# A nanobody against a DUF460 domain-containing protein

The starting design is a 114-residue nanobody that sits across a helix of its target, a DUF460 domain-containing protein from unclassified Candidatus Nanohaloarchaea. Every structure and outcome here comes from computation, and no binding has been measured.

Target sequence: MNEKPLIIGIDPGNTSAVAALNLNGETEFLISRKEFSHHEIIRIIVENGYPLVIAADREEIPSTVNKIASSLGAKKFTPENDLSRRRKDKLGKGDNSHEKDAYASALHAYKSLSKQIRKINSRAETDSEKLDVARKHLLKT

Starting nanobody: QVQLQESGGGLVQAGGSLRLSCAASGSNFSNAAMGWYRQAPGKQREFVAISRASINIPAGSVKGRFTISRDNAKNTVYLQMNSLEPEDTAVYYCNVFINGREYWGQGTQVTVSA

Predicted starting complex, target first:
Amino acid sequence: MNEKPLIIGIDPGNTSAVAALNLNGETEFLISRKEFSHHEIIRIIVENGYPLVIAADREEIPSTVNKIASSLGAKKFTPENDLSRRRKDKLGKGDNSHEKDAYASALHAYKSLSKQIRKINSRAETDSEKLDVARKHLLKT
Amino acid sequence: QVQLQESGGGLVQAGGSLRLSCAASGSNFSNAAMGWYRQAPGKQREFVAISRASINIPAGSVKGRFTISRDNAKNTVYLQMNSLEPEDTAVYYCNVFINGREYWGQGTQVTVSA
Repeated sequence: MNEKPLIIGIDPGNTSAVAALNLNGETEFLISRKEFSHHEIIRIIVENGYPLVIAADREEIPSTVNKIASSLGAKKFTPENDLSRRRKDKLGKGDNSHEKDAYASALHAYKSLSKQIRKINSRAETDSEKLDVARKHLLKT
Repeated sequence: QVQLQESGGGLVQAGGSLRLSCAASGSNFSNAAMGWYRQAPGKQREFVAISRASINIPAGSVKGRFTISRDNAKNTVYLQMNSLEPEDTAVYYCNVFINGREYWGQGTQVTVSA
């Protein structure tokens, strides 16, 4: 069953990166590619789970990230202020700066939503049940 | 070898409905990501919907009008398109990803007249 709820960070650009954390904060995947197309990003996300949250590292969501999140019906997450370089360096993980920035975006969202995530985890055991709880408590409308 | 057969396109008046089908053969597709993209003249190919296992996700721009579903016994993914508008006019492509490989259909034309 491949319904694993994912918290996704996307760092867009000529080289784009995508990070995915599960609801325990563990890394499910972390990948970067030059000229990483929207359909490839969508496919890789859906192959690995259900995109519950899609996050960026800037308060104003980049147009690419916004379009992918809207396409997938994911909750959009942005920080109150752009994540500073120091903050991204502290939170980041990966083989290059793009992966580190994508990971930092995902991890910041994970930490910011920790109360809601704990509620999901306490009320559900299976991924399918977690998605049902998430739809009621995390996803608006 | 994987083969995709698209059907269900055509001409329809605004407000009408169409159902697209994509039948896949040559593998076990129960775990495949299967979906639909579209491309209007002069525009980039655009995500429409994707299905994998029990997950069915329409693009936000078509949510509430388009529904993706699948029949695993027939290895077929469907796109039900309701409340069609002229802006939905495009070639619709079936997309399948399985065993690390991506496959595209030849496309089926959908034309929505005012």

Residues are numbered sequentially along each chain, not by an antibody scheme. The target helix presents His39, Ile42, Arg43, Val46 and Glu47. The nanobody's framework residues Tyr37 and Trp104 lie against His39, while its Phe47 meets Ile42 and, on another helix, Ser71. Of the binding loops, CDR3 covers His39, Arg43 and Glu47, and CDR2 reaches from Val46 to the target's loop residues Glu3, Gly49, Tyr50 and Pro51.

Each variant is built on the baseline, the leading design at that point, and compared with it. All swaps are in the nanobody.

## CDR3 and CDR2 along the helix

The first variant is p.Phe97Leu, in CDR3, where the phenyl ring rests against the target's Arg43 and Glu47. It comes out behind in the prediction, and the complex has no reliable arrangement. Leucine keeps the hydrophobic character but may lack the flat face needed to cover these long side chains.

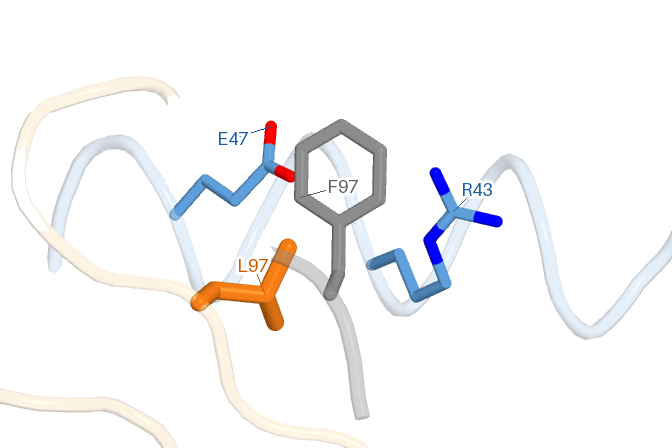
The p.Phe97Leu swap beside target Arg43 and Glu47, with the old side chain gray, the new one orange and target residues blue. These views use one predicted model apiece and draw its polar contacts as dashes; the text follows the consensus of the predictions, so the two can differ.

In CDR2, p.Ile57Val shortens a side chain that touches the target's Tyr50, Pro51 and Leu72. The variant ranks far worse and cannot be placed with confidence. In this setting, losing even one methyl group may loosen the fit against that hydrophobic patch.

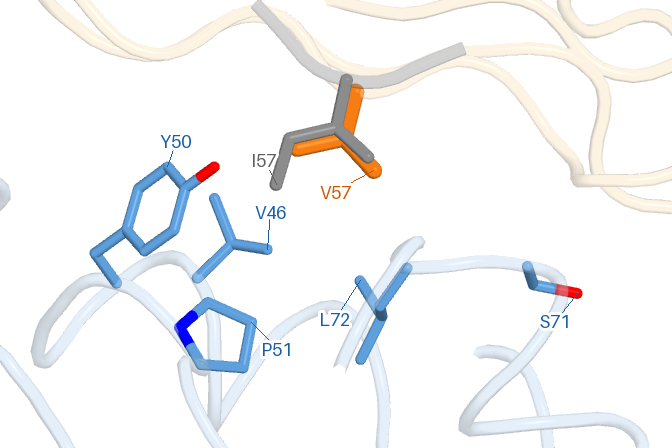
The p.Ile57Val swap near target Tyr50, Pro51 and Leu72.

The swap p.Glu102Thr replaces a CDR3 carboxylate that hydrogen-bonds to the target's His39. The prediction is about level, so the baseline stays. Threonine only grazes His39, which suggests that glutamate's bond contributes little.

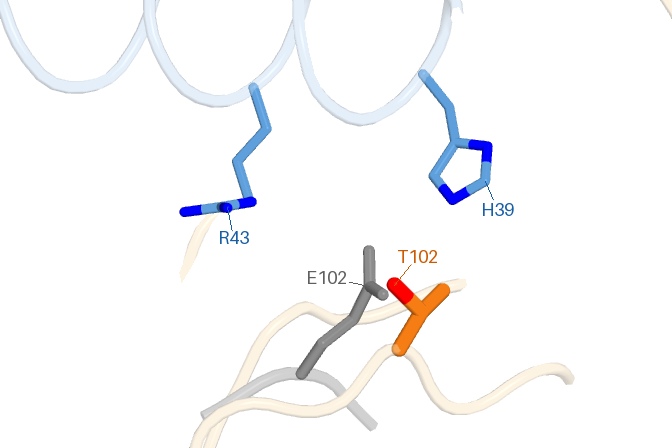
The p.Glu102Thr swap beside target His39 and Arg43.

Next, p.Arg52Tyr alters a CDR2 residue that lies along the target's Val46 and Glu47 and hydrogen-bonds to the Glu47 backbone. It comes out far behind in the prediction, with no dependable binding geometry. A rigid ring probably cannot copy arginine's combination of a flexible stem and a charged, hydrogen-donating tip.

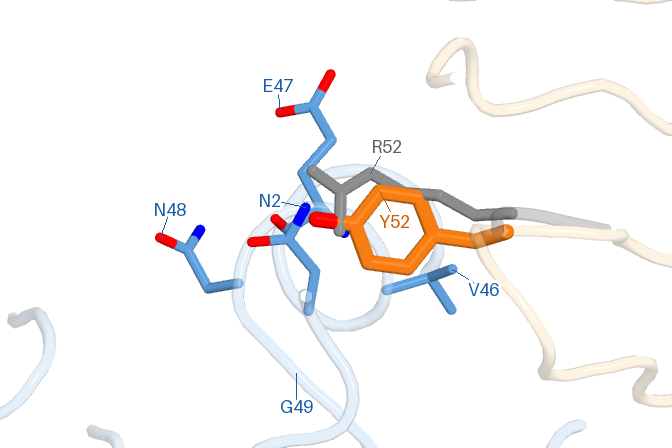
The p.Arg52Tyr swap near target Val46 and Glu47, with the variant laid onto the earlier pose.

A broader CDR2 variant is p.Arg52Ser + p.Ile55Leu + p.Ile57Leu + p.Pro58Val. Besides the Arg52 and Ile57 contacts, it involves Ile55, which touches the target's Glu3, Gly49 and Tyr50, and Pro58, which brushes Ser71. It ranks far worse, and its placement is uncertain. Much of the loop's contact surface changes at once, so no single swap can be blamed.

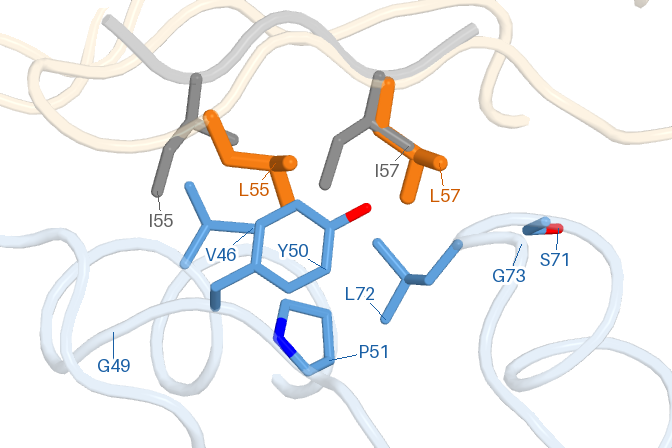
The p.Ile55Leu and p.Ile57Leu swaps near target Tyr50, Pro51 and Leu72, with the variant laid onto the earlier pose.

With p.Glu102Asp, the acid bonded to the target's His39 becomes one methylene shorter. This variant comes out ahead in the prediction and becomes the baseline. Aspartate keeps the hydrogen bond and also nestles against His39, although a backbone hydrogen bond between nanobody Gly60 and target Ser70 disappears. The shorter side chain may hold the charge in a better position.

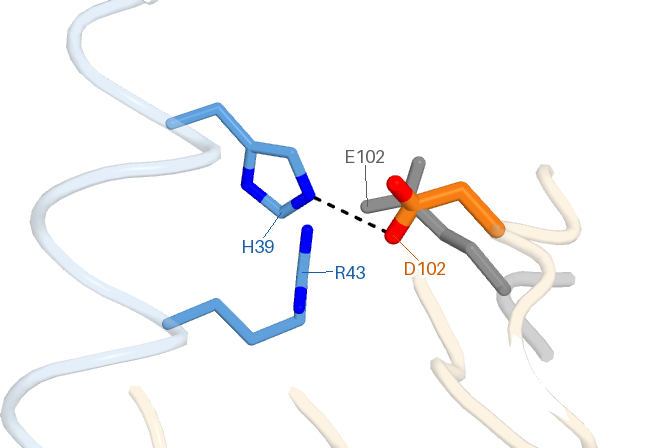
The p.Glu102Asp swap beside target His39 and Arg43.

## CDR2 beside the target's N-terminus

The swap p.Ala53Thr enlarges a CDR2 residue that has no lasting contact with the target. It ranks worse. Threonine makes no lasting contact either, so the interface offers no clear explanation.

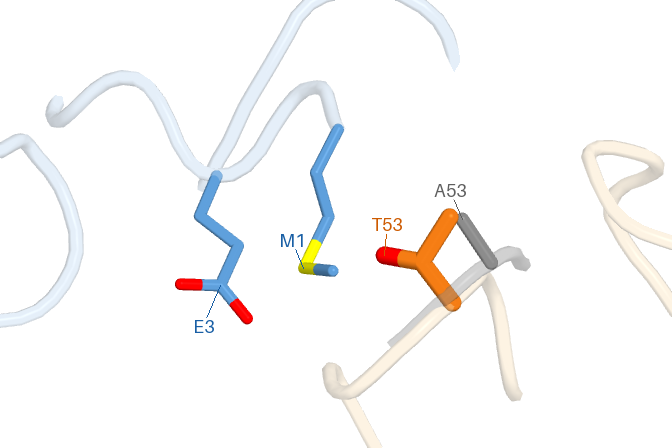
The p.Ala53Thr swap near target Met1 and Glu3.

Two residues along, p.Ile55Ser puts a small polar group where isoleucine meets the target's Glu3, Gly49 and Tyr50. The variant falls far behind in the prediction, and no trustworthy complex emerges. Serine probably leaves this nook unfilled and gives up the nonpolar contact with Tyr50.

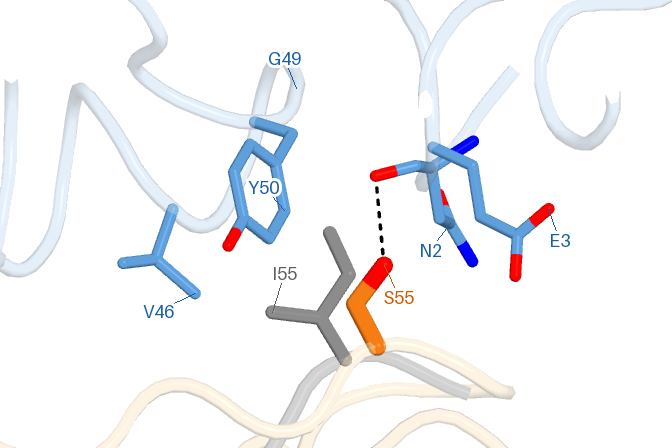
The p.Ile55Ser swap near target Glu3, Gly49 and Tyr50.

Between those positions, p.Ser54Tyr replaces a serine that hydrogen-bonds to the target's Glu3. It ranks far worse, and the nanobody finds no convincing position. Tyrosine also has a hydroxyl, but carries it on a bulky ring, probably too far out to make the same bond.

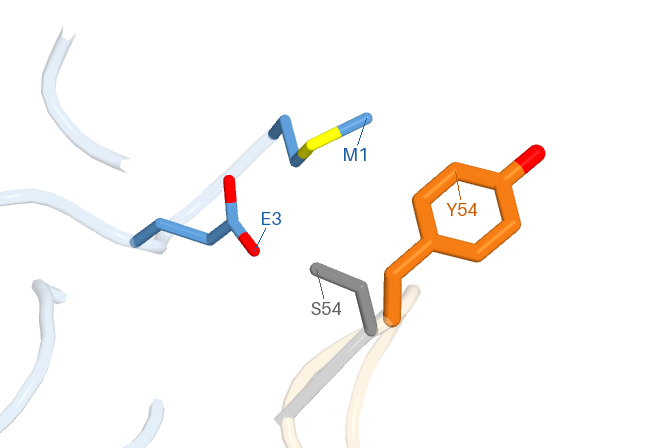
The p.Ser54Tyr swap near target Met1 and Glu3.

## The surface facing Arg43 and Glu47

The variant p.Phe97Trp enlarges the ring lying over the target's Arg43 and Glu47. It comes out behind in the prediction. Tryptophan still rests on Arg43, but its contact with Glu47 becomes a hydrogen bond, and the backbone bond from nanobody Gly60 to target Ser70 returns. These bonds apparently do not make up for the fit of the smaller ring.

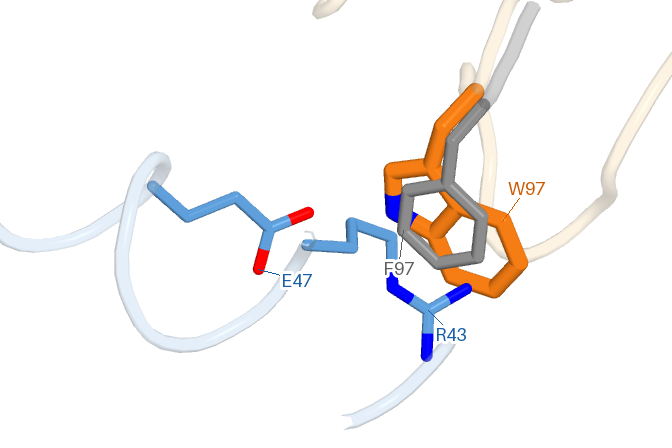
The p.Phe97Trp swap beside target Arg43 and Glu47.

In CDR1, p.Ala33Val adds bulk at a position with no stable target contact. The variant ranks better and is carried forward with Asp102. Valine reaches the target's Arg43, and the bond between nanobody Gly60 and target Ser70 is regained. The added methyl groups plausibly fill a gap beside the helix.

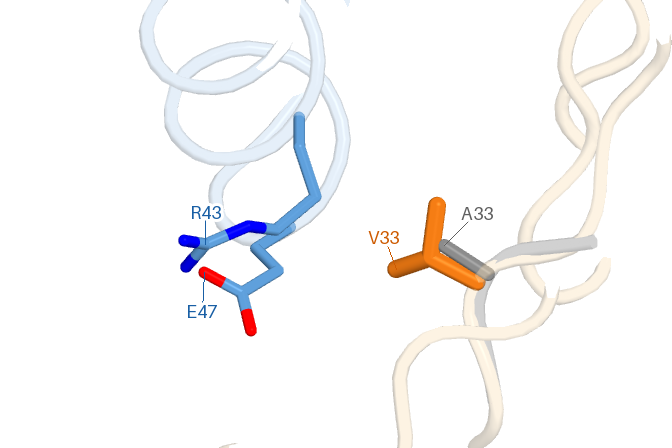
The p.Ala33Val swap beside target Arg43 and Glu47.

## CDR2 in combination with CDR3

The next variant is p.Ala53Leu + p.Ile57Val + p.Ile98Arg + p.Gly100Arg. Of the old residues, only Ile57 has steady contacts, with the target's Tyr50, Pro51 and Leu72. The combination comes out ahead in the prediction, and all four swaps enter the baseline.

The nanobody now sits differently. Its Leu53 lies against Glu3, and Val57 meets Ile42 and Ser71. Arg98 only skims Glu47, while Arg100 hydrogen-bonds to that residue through its own backbone. Elsewhere in the nanobody, Val33 moves from Arg43 to Val46, Tyr37 gains a hydrogen bond to Arg43, and Phe47 leaves Ile42 and Ser71 for His39.

No one swap can take the credit. Val57, unfavorable alone, may be accommodated here because it faces a different patch: a side chain's value depends on how the whole binder sits.

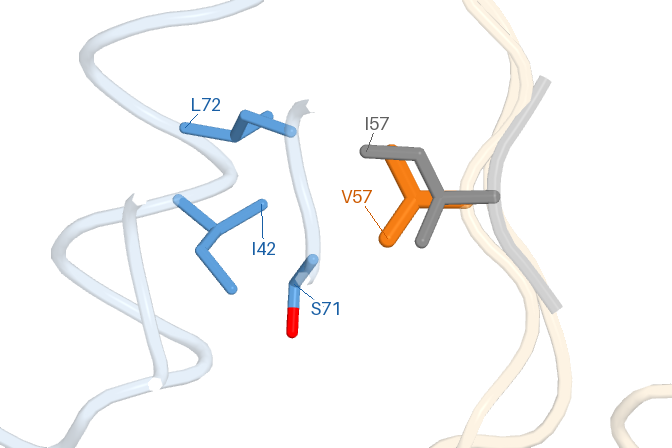
The p.Ile57Val swap near target Ile42, Ser71 and Leu72, with the old binder laid onto the new pose.

Another combination is p.Ile50Lys + p.Leu53Gln + p.Ile55Leu + p.Asn99Leu. In the baseline, Ile50 touches the target's Arg43, Leu53 touches Glu3, Ile55 meets Val46 and Tyr50, and the Asn99 backbone bonds to Glu47. This variant ranks far worse and yields no credible docking arrangement. Lysine next to Arg43 could bring like charges together, but its effect cannot be separated from the others.

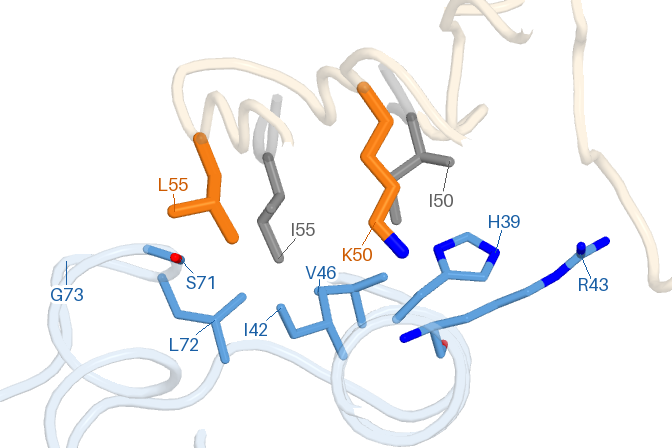
The p.Ile55Leu and p.Ile50Lys swaps near target Ile42, Arg43 and Val46.

## CDR3 and the edges of the interface

The swap p.Phe97Asn substitutes a small amide for the ring against the target's Arg43 and Glu47. It comes out behind in the prediction. Asparagine retains only the Arg43 contact, and the nanobody also loses Val33's contact with Val46 and Asn99's backbone bond to Glu47. The ring thus seems to help position its neighbors.

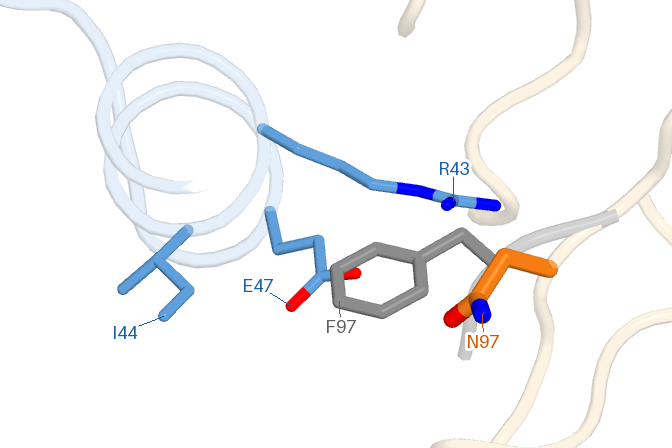
The p.Phe97Asn swap beside target Arg43, Ile44 and Glu47.

At the base of CDR3, p.Asn95Gln lengthens a residue that only brushes the target's Arg43. The variant ranks worse. Glutamine's contact is just as faint, leaving the cause unclear.

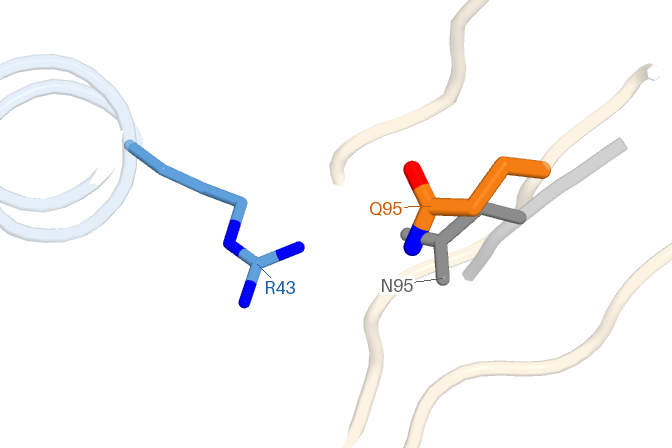
The p.Asn95Gln swap near target Arg43.

In CDR1, p.Asn31Ser trims a side chain in glancing contact with the target's Asn2. The ranking is essentially unchanged, and the baseline is kept. Serine has no persistent contact, suggesting that this peripheral touch matters little.

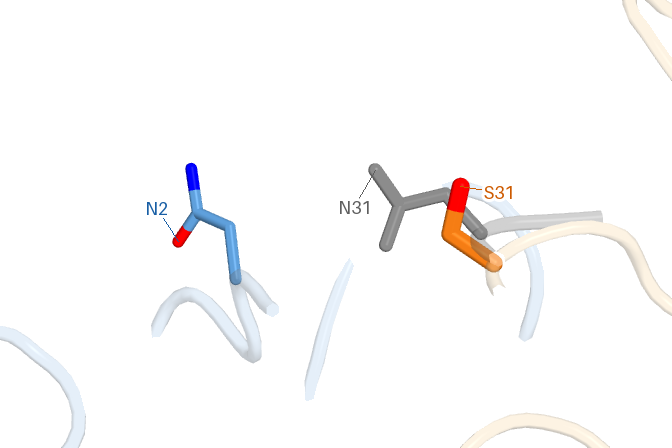
The p.Asn31Ser swap near target Asn2.

The variant p.Ser54Ala + p.Phe97Leu + p.Arg98Ser + p.Asp102Pro spans two loops. Ser54 bonds to the target's Glu3 through both backbone and side chain, Phe97 covers Arg43 and Glu47, and Arg98 skims Glu47. Asp102, in this baseline, forms a salt bridge with Arg43.

It comes out far behind in the prediction. Leu97 touches only Arg43, and the other new residues make no steady contact. Hydrogen bonds from nanobody Tyr37 to His39 and from the Asn99 backbone to Glu47 also vanish. The combined loss of polar anchors and the ring is a likely cause, though their shares are unknown.

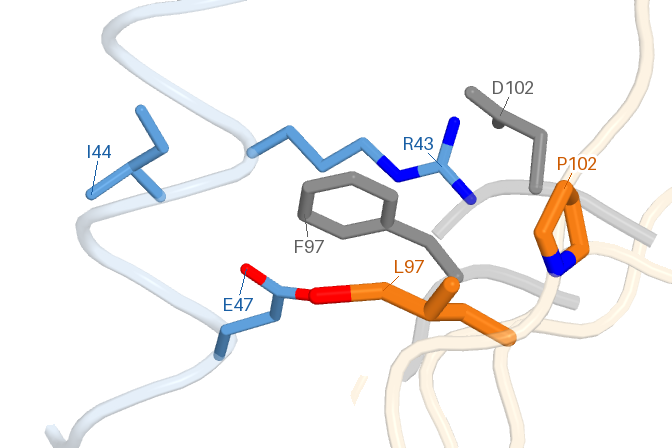
The p.Phe97Leu and p.Asp102Pro swaps near target Arg43, Ile44 and Glu47.

With p.Phe97Ile, a branched aliphatic side chain replaces the ring over the target's Arg43 and Glu47. The variant ranks far worse. Isoleucine keeps only the Glu47 contact. Nanobody Arg52 gains a contact with Asn2, but Ser54 loses its bonds to Glu3 and Asn99 its backbone bond to Glu47. A poor fit at this central position appears to disturb distant contacts too.

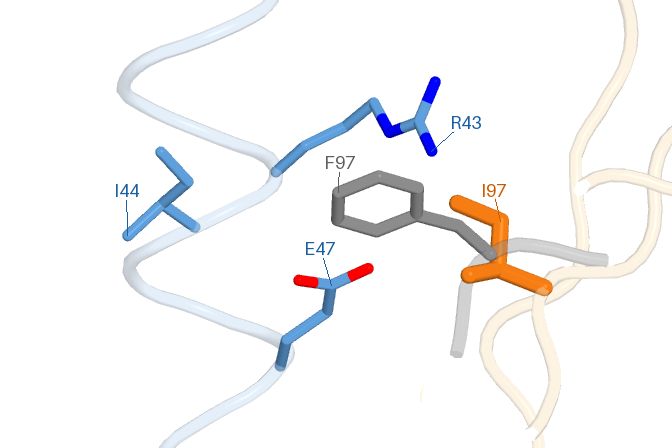
The p.Phe97Ile swap beside target Arg43, Ile44 and Glu47.

## What the target asks of a binder

The best design overall carries p.Ala33Val + p.Ala53Leu + p.Ile57Val + p.Ile98Arg + p.Gly100Arg + p.Glu102Asp. It ranks far better than the start, and its interface is predicted with confidence.

Final nanobody: QVQLQESGGGLVQAGGSLRLSCAASGSNFSNAVMGWYRQAPGKQREFVAISRLSINVPAGSVKGRFTISRDNAKNTVYLQMNSLEPEDTAVYYCNVFRNRRDYWGQGTQVTVSA

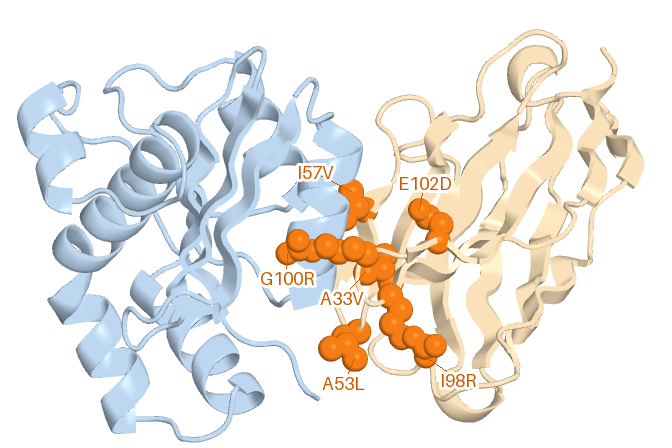
The whole final complex, with the target pale blue, the nanobody pale orange and side chains that differ from the start as orange spheres.

The predictions favor a binder that covers the nonpolar stems of the target's Arg43 and Glu47 while supplying polar partners around them. Phenylalanine at nanobody position 97 outranks every replacement tried, with Val33 and Ile50 adding hydrophobic cover along the helix. A short acid at 102 pairs with Arg43, Tyr37 bonds to His39 and Arg43, and the backbone at 99 and 100 engages Glu47. Framework Phe47 rests against His39.

In CDR2, the predictions favor arginine at 52, which ends up bonded to the backbone of target Asn2 and Val46, a small hydroxyl at 54 for Glu3, and isoleucine at 55 against Val46 and Tyr50. Leu53 and Val57 are supported only as part of the combination that includes Arg98 and Arg100.

The swaps to avoid, on these predictions, are tyrosine at 52 or 54, serine at 55, threonine at 53, glutamine at 95, valine at 57 on its own in the starting design, and a larger, aliphatic or polar substitute for Phe97.